The starting design was a 113-residue nanobody (VHH) modeled against a CENP-V/GFA domain-containing protein from Cyanobacteriota. All structures and binding outcomes here were computed from modeled complexes, not measured.

Target sequence: MSEQKIEHKGSCFCGQISYQVLGEPFWVGHCHCTNCQRFTGSAFLSGALFEKSNFTLLSGEPTKFKSSDWGERGFCSRCGSQLIYEDTRLPDYIAINLGNLDEPNDFSPQMHIWTSSKRQWVHLNDGLPEYPKDPPMEVPA

Starting nanobody: EVQLVESGGGVVQPGGSLRLSCVASRITIGFTLMAWYRQTPGNQRDWLATISVQDRTHYADSVKGRFTVSRDNAKNTVYLQMNSLRPEDTALYYCRDKFYGYWGQGTLVTVSS

Numbering runs sequentially along each chain, without an antibody scheme. The binder's CDR1 lay along the target's C-terminal loop, with binder Phe31 against target Met111, Tyr131 and Pro135 to Met137. In CDR2, Ser52, Arg56 and His58 surrounded the target's Glu24, while Val53 and Gln54 reached its Phe107, Ser108 and Gln110. In CDR3, Phe99 rested on the target's Phe26, Leu49, Leu90 and Tyr93, and Lys98 formed a salt bridge with its Glu3.

A script chose the substitutions, always in the binder, and applied each set to the best design so far.

## Design 1: Thr28Ile/Phe31Tyr/Tyr100Lys

Predicted affinity for Thr28Ile/Phe31Tyr/Tyr100Lys rose sharply, making this the best design so far. In CDR1, Ile28 packed against target Pro136, where threonine had hydrogen-bonded to the backbone. Tyr31 kept most of phenylalanine's packing and added a hydrogen bond to target Tyr131, while binder Arg26 gained contact with target Ala141. In CDR3, Lys100 gave up tyrosine's contact with target Met137 and only grazed Glu138. A closer CDR1 fit is a plausible cause, but no substitution was tested alone.

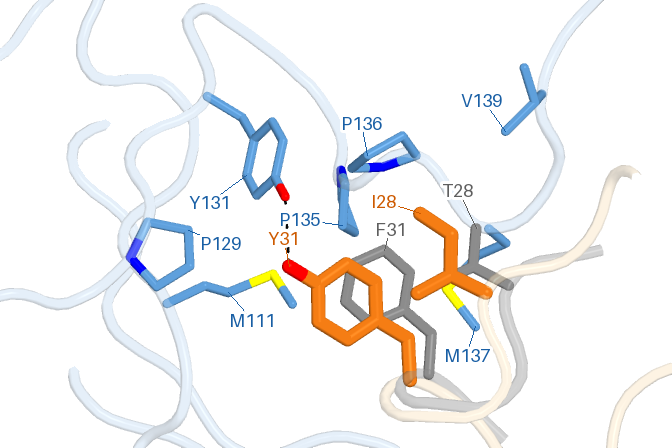
Phe31Tyr and Thr28Ile near target Met111, Tyr131 and Pro136, with old side chains in gray, new ones in orange and target residues in blue. In every panel, a dashed line is a polar contact in that particular model; the text counts only contacts that most of the models share.

## Design 2: Lys98Trp

In a word, the prediction for Lys98Trp was worse, and by a wide margin. Lysine had paired with target Glu3 from CDR3, and the tryptophan variant could not be placed reliably. The rigid indole may have been too bulky here, besides removing the charge.

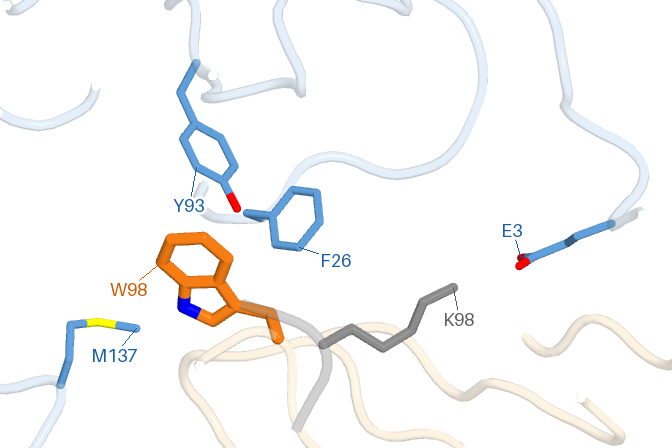
Lys98Trp laid onto the earlier design's pose, near target Glu3, Phe26 and Tyr93.

## Design 3: Phe99Leu

At a glance, Phe99Leu seemed to hurt predicted binding. Leucine still touched target Phe26 and Tyr93 and formed a backbone hydrogen bond to Tyr93, but no longer reached Met137. Binder Tyr31 also lost contact with target Pro136. The smaller side chain probably covered this hydrophobic patch less fully.

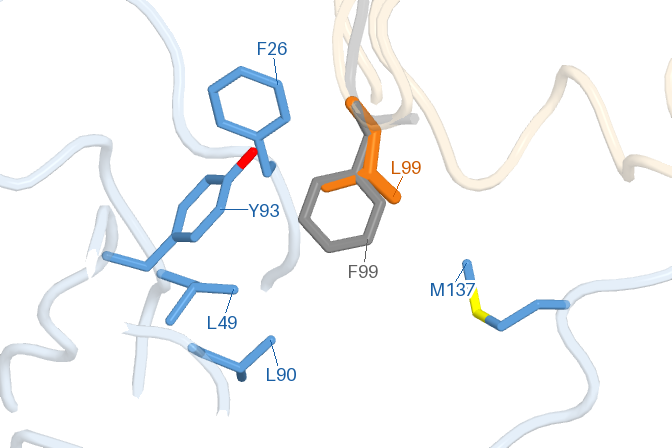
Phe99Leu beside target Phe26, Tyr93 and Met137.

## Design 4: Gly30Asp

The Gly30Asp variant's affinity was estimated to be lower than that of the best design so far. This CDR1 glycine had only brushed target Gln110, whereas aspartate hydrogen-bonded to it through its backbone. The contacts did not explain the decline; the loop may have needed glycine's flexibility.

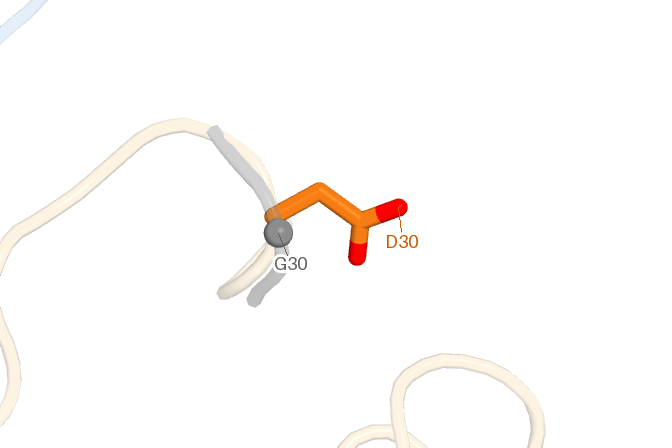
Gly30Asp, with no target residue close enough to be drawn.

## Design 5: Ser52Gly/Val53Thr/Lys98Gly

Compared with the best design so far, Ser52Gly/Val53Thr/Lys98Gly was computed to be strongly negative for binding. No dependable binding mode emerged. The glycines removed side chains that had bonded to target Glu24 and Glu3, and threonine put a hydroxyl where valine had lain against target Phe26 and Gln110. Any of these could have contributed.

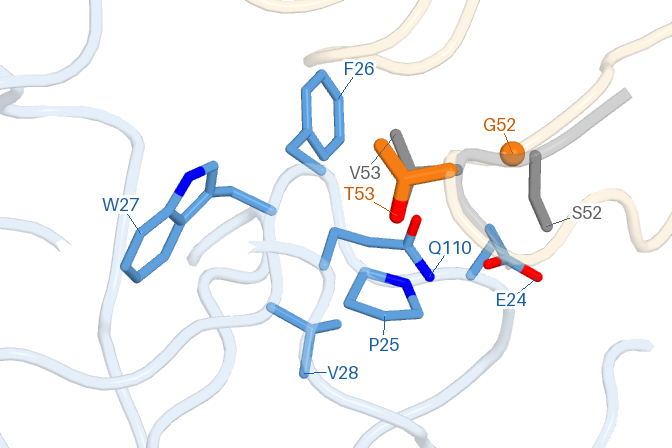
Val53Thr and Ser52Gly near target Glu24, Phe26 and Gln110.

## Design 6: Tyr31Asn/Gln54Asn/His58Tyr

Predicted affinity for Tyr31Asn/Gln54Asn/His58Tyr fell steeply. The model could not settle on a placement. Asparagine lacked the ring that Tyr31 had set against target Met111 and Tyr131, and had less reach than Gln54, which had bonded to the target's Ser108 backbone. Tyrosine enlarged a binder contact with target Glu24. Their separate effects were unresolved.

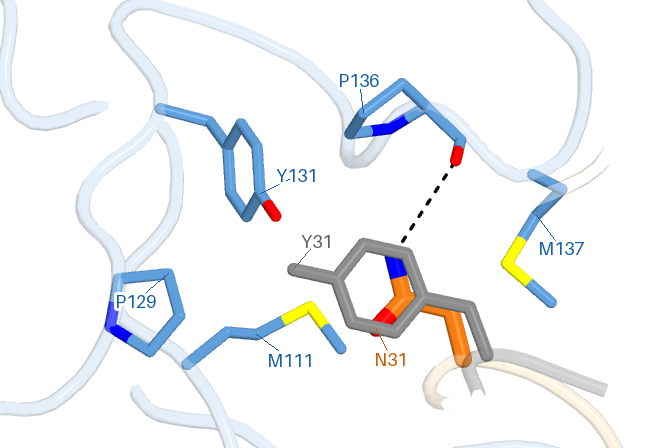
Tyr31Asn near target Met111, Tyr131, Pro136 and Met137.

## Design 7: Thr32His

The short verdict on Thr32His was much better predicted binding, and it became the best design so far. Threonine had made no lasting target contact from CDR1. Histidine packed against target Met137 and hydrogen-bonded to its backbone, although binder Tyr31 lost its own contact with that residue.

In CDR3, Lys98 and Phe99 gained packing on target Phe26 and Leu90, respectively, and the Lys100 backbone bonded to target Tyr93. The imidazole likely helped by offering both a flat surface and a polar partner to the target's C-terminal loop.

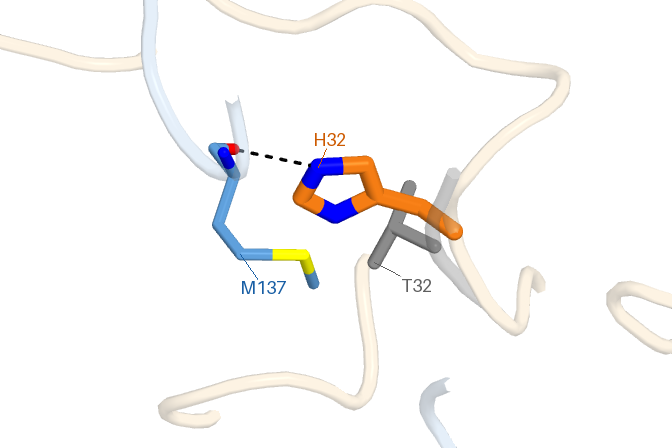
Thr32His beside target Met137.

## Design 8: Lys100Phe

Lys100Phe looked neutral for predicted binding and was not kept. The ring added packing against target Met137 and Glu138, and the backbone hydrogen bond to target Tyr93 passed from binder position 100 to Phe99. However, Phe99 lost contact with target Leu90, and binder Tyr102 lost a hydrogen bond to target Glu138. Gains and losses apparently canceled.

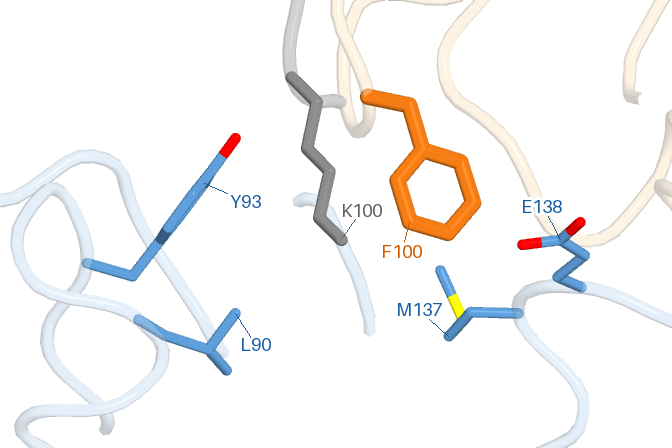
Lys100Phe near target Tyr93, Met137 and Glu138.

## Design 9: Tyr31His

Affinity for Tyr31His was estimated to be far below that of the best design so far. Histidine still touched target Met111 and bonded to the Pro136 backbone, but lost tyrosine's packing on Tyr131 and Pro136 and its hydrogen bond to Tyr131. Binder Phe99 also slipped off target Leu90. The smaller, more polar ring probably could not span the site.

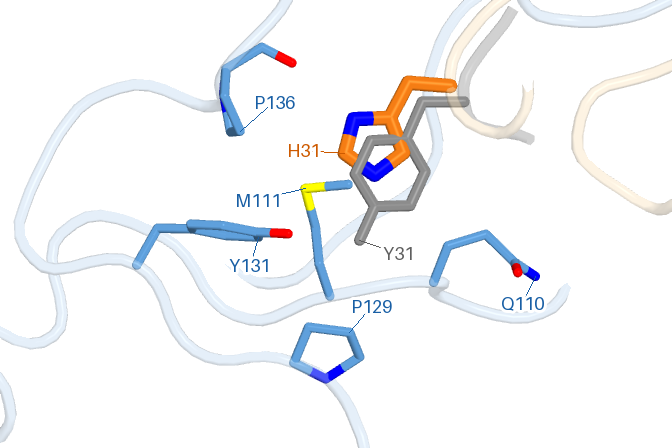
Tyr31His among target Met111, Tyr131 and Pro136.

## Design 10: Thr50Asn/Ser52Gln/Lys100Ile

The computed outcome of Thr50Asn/Ser52Gln/Lys100Ile was heavily negative for binding. Thr50 had bonded to target Glu3, Ser52 had sat against Glu24, and the Lys100 backbone had bonded to Tyr93. The variant's position on the target was uncertain, leaving no new contacts to interpret. Glutamine crowding Glu24 was one possibility among several.

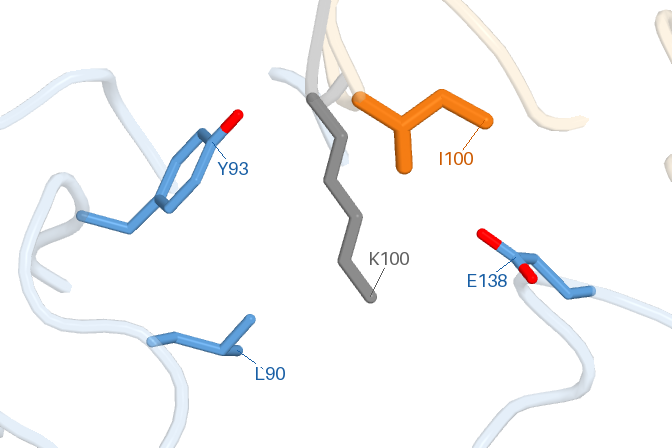
Lys100Ile laid onto the earlier design's pose, near target Leu90, Tyr93 and Glu138.

## Design 11: Thr50Phe/Lys100Phe/Gly101Asn

Predicted affinity for Thr50Phe/Lys100Phe/Gly101Asn went up, and this became the best design so far. Phe50 exchanged threonine's hydrogen bond to target Glu3 for packing on Glu24, which binder Leu33 stopped touching. Phe100 lay against target Met137 and Glu138, while Asn101, like glycine, made no persistent contact.

The gain came despite the loss of binder Lys98's salt bridge to target Glu3 and binder Tyr102's bond to Glu138. Since Lys100Phe alone had been neutral, it probably arose from Phe50, Asn101 or the combination.

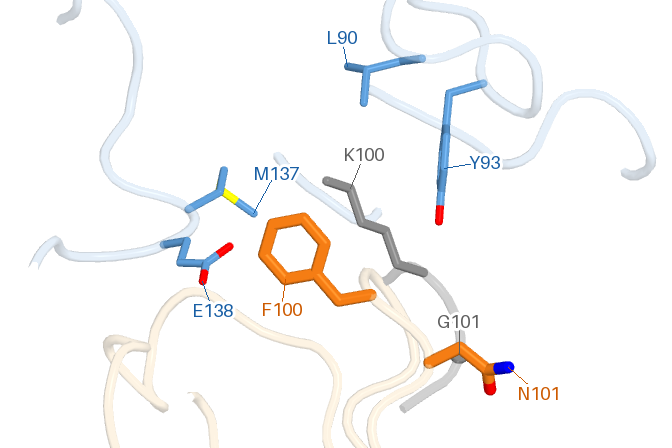
Lys100Phe and Gly101Asn near target Tyr93, Met137 and Glu138.

## Design 12: His32Ile

Summed up briefly, His32Ile was predicted to be much worse. Isoleucine preserved the packing on target Met137, but its side chain could not hydrogen-bond to that residue's backbone. Threonine had not made this bond either, which suggested that the position needed a polar group with enough reach.

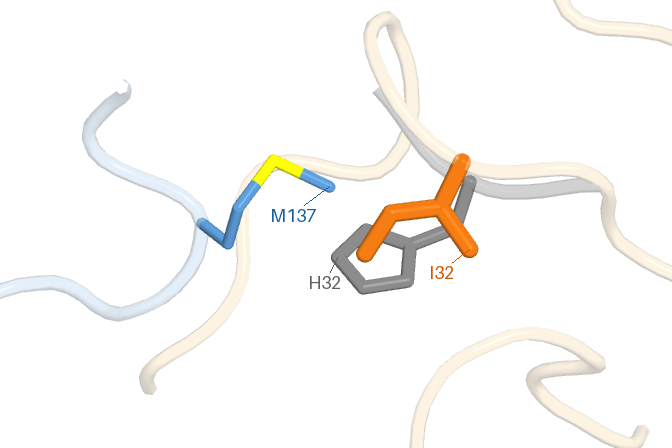
His32Ile beside target Met137.

## Design 13: Ile27Gly/Arg56Phe/Phe100Arg

Ile27Gly/Arg56Phe/Phe100Arg appeared to damage predicted binding badly. No trustworthy arrangement of the complex was found. Ile27 had only skimmed the target, but Arg56 had formed a salt bridge with target Glu24 and a hydrogen bond to the Asp106 backbone, both beyond phenylalanine's chemistry. Arginine at 100 replaced the ring lying on target Met137 and Glu138. Losing Arg56 was a plausible cause, though it was not isolated.

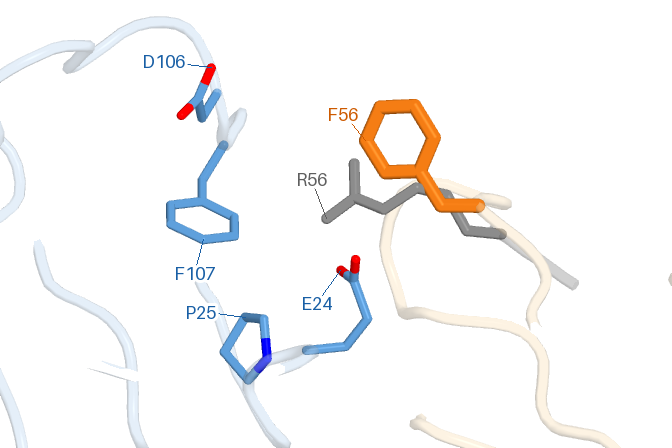
Arg56Phe near target Glu24, Asp106 and Phe107.

## Design 14: Tyr31Gln

The Tyr31Gln variant's estimated affinity was much lower than that of the best design so far. Glutamine kept the hydrogen bond to target Tyr131 and contact with Met111, but no longer packed on Tyr131 or Pro136. Binder His32 lost its hold on target Met137, and binder Val53 lost its backbone bond to Gln110. The hydrogen bond alone was apparently insufficient without the ring, which may also have positioned its neighbors.

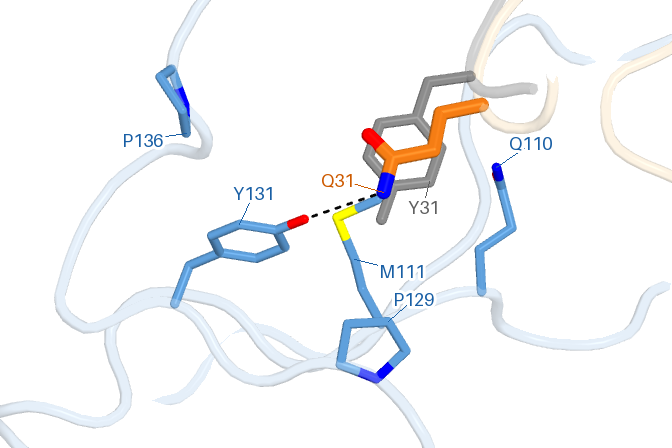
Tyr31Gln among target Met111, Tyr131 and Pro136.

## Design 15: Tyr31Phe/His58Tyr/Phe99Leu

Against the best design so far, Tyr31Phe/His58Tyr/Phe99Leu gave a markedly negative computed result. Phe31 retained its packing but lost the hydrogen bond to target Tyr131. Tyr58 still bonded to target Glu24 and also touched Ile6, while Leu99 kept phenylalanine's partners. The missing hydroxyl may have mattered, and Phe99Leu had been unfavorable alone, but these modest contact changes did not fully explain the drop.

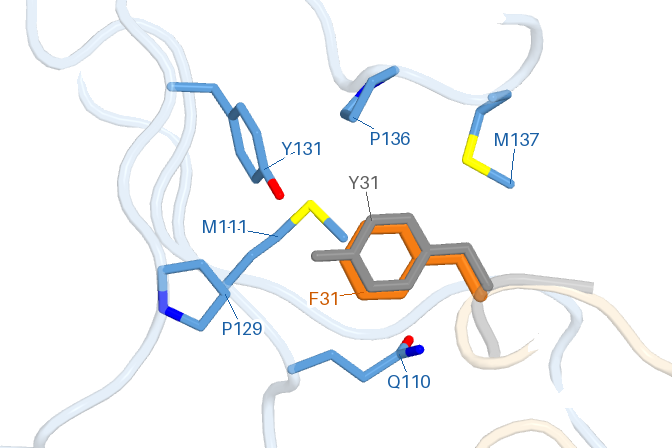
Tyr31Phe among target Met111, Tyr131 and Pro136.

## Design 16: Arg26Phe/Ile27Leu/Tyr59Asn

Predicted affinity for Arg26Phe/Ile27Leu/Tyr59Asn went down. In CDR1, Phe26 retained the backbone-to-backbone bond with target Val139, but lost arginine's additional bond to that backbone and its packing on Pro140 and Ala141. Leu27 and Asn59 made only glancing contacts. Binder Val2 and Ile28 also lost touch with target Glu138 and Val139, respectively, so a looser grip on the target's tail may have been responsible.

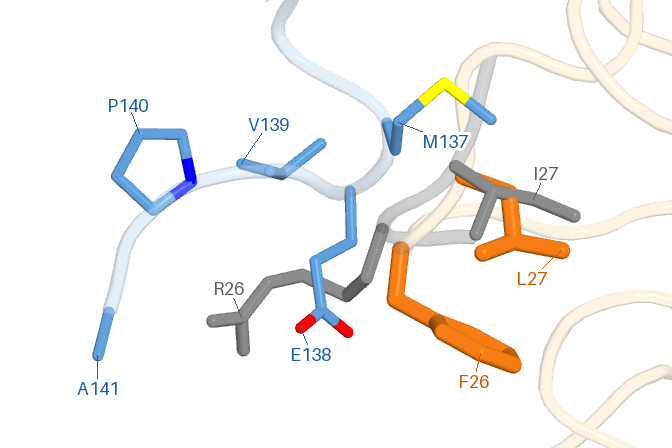
Arg26Phe and Ile27Leu along target Met137 to Ala141.

## Design 17: Val53Phe

Put simply, the prediction for Val53Phe was far worse. Valine had nestled against target Phe26 and Gln110, with its backbone bonded to Gln110. With phenylalanine, the binder could not be positioned with any certainty, suggesting too little room for a ring.

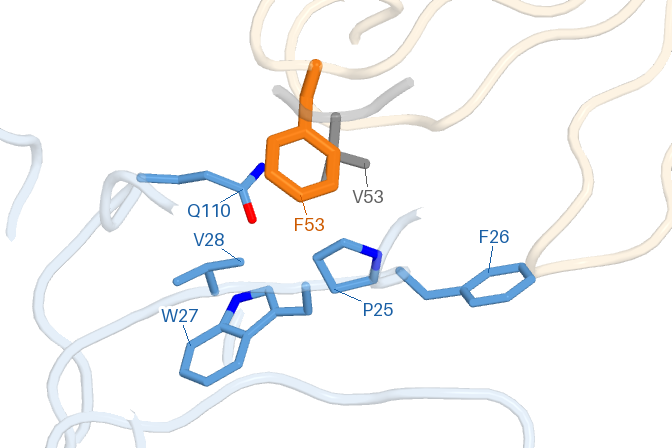
Val53Phe near target Phe26, Val28 and Gln110.

## What the predictions favored

Design 11 was the best overall, with a confidently modeled interface and much stronger predicted binding than the start. It carried Thr28Ile/Phe31Tyr/Thr32His/Thr50Phe/Tyr100Phe/Gly101Asn.

Final nanobody: EVQLVESGGGVVQPGGSLRLSCVASRIIIGYHLMAWYRQTPGNQRDWLAFISVQDRTHYADSVKGRFTVSRDNAKNTVYLQMNSLRPEDTALYYCRDKFFNYWGQGTLVTVSS

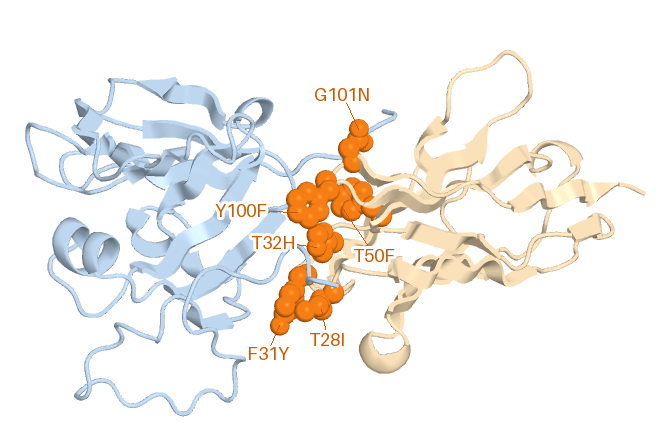
The final complex, with the target in pale blue, the binder in pale orange and side chains that differ from the start as orange spheres.

Along the target's C-terminal region, the predictions favored side chains that both packed and hydrogen-bonded. The clearest cases were binder Tyr31, against target Met111, Tyr131 and Pro136, and binder His32, against target Met137. Binder Arg26 and Ile28 extended this grip, though neither was tested alone.

Around target Phe26, the models preferred a compact valine at binder position 53 and an aromatic ring at 99. Target Glu24 was held by binder Ser52, Arg56 and His58, with Phe50 alongside; that mostly polar cluster looked worth preserving, although it was only altered in combination. Binder position 100 accepted lysine or phenylalanine, and the salt bridge to target Glu3 appeared dispensable.

In the binder, the predictions argued against smaller side chains at 31 and 99, a purely hydrophobic one at 32, bulky aromatics at 53 and 98, and aspartate in place of Gly30.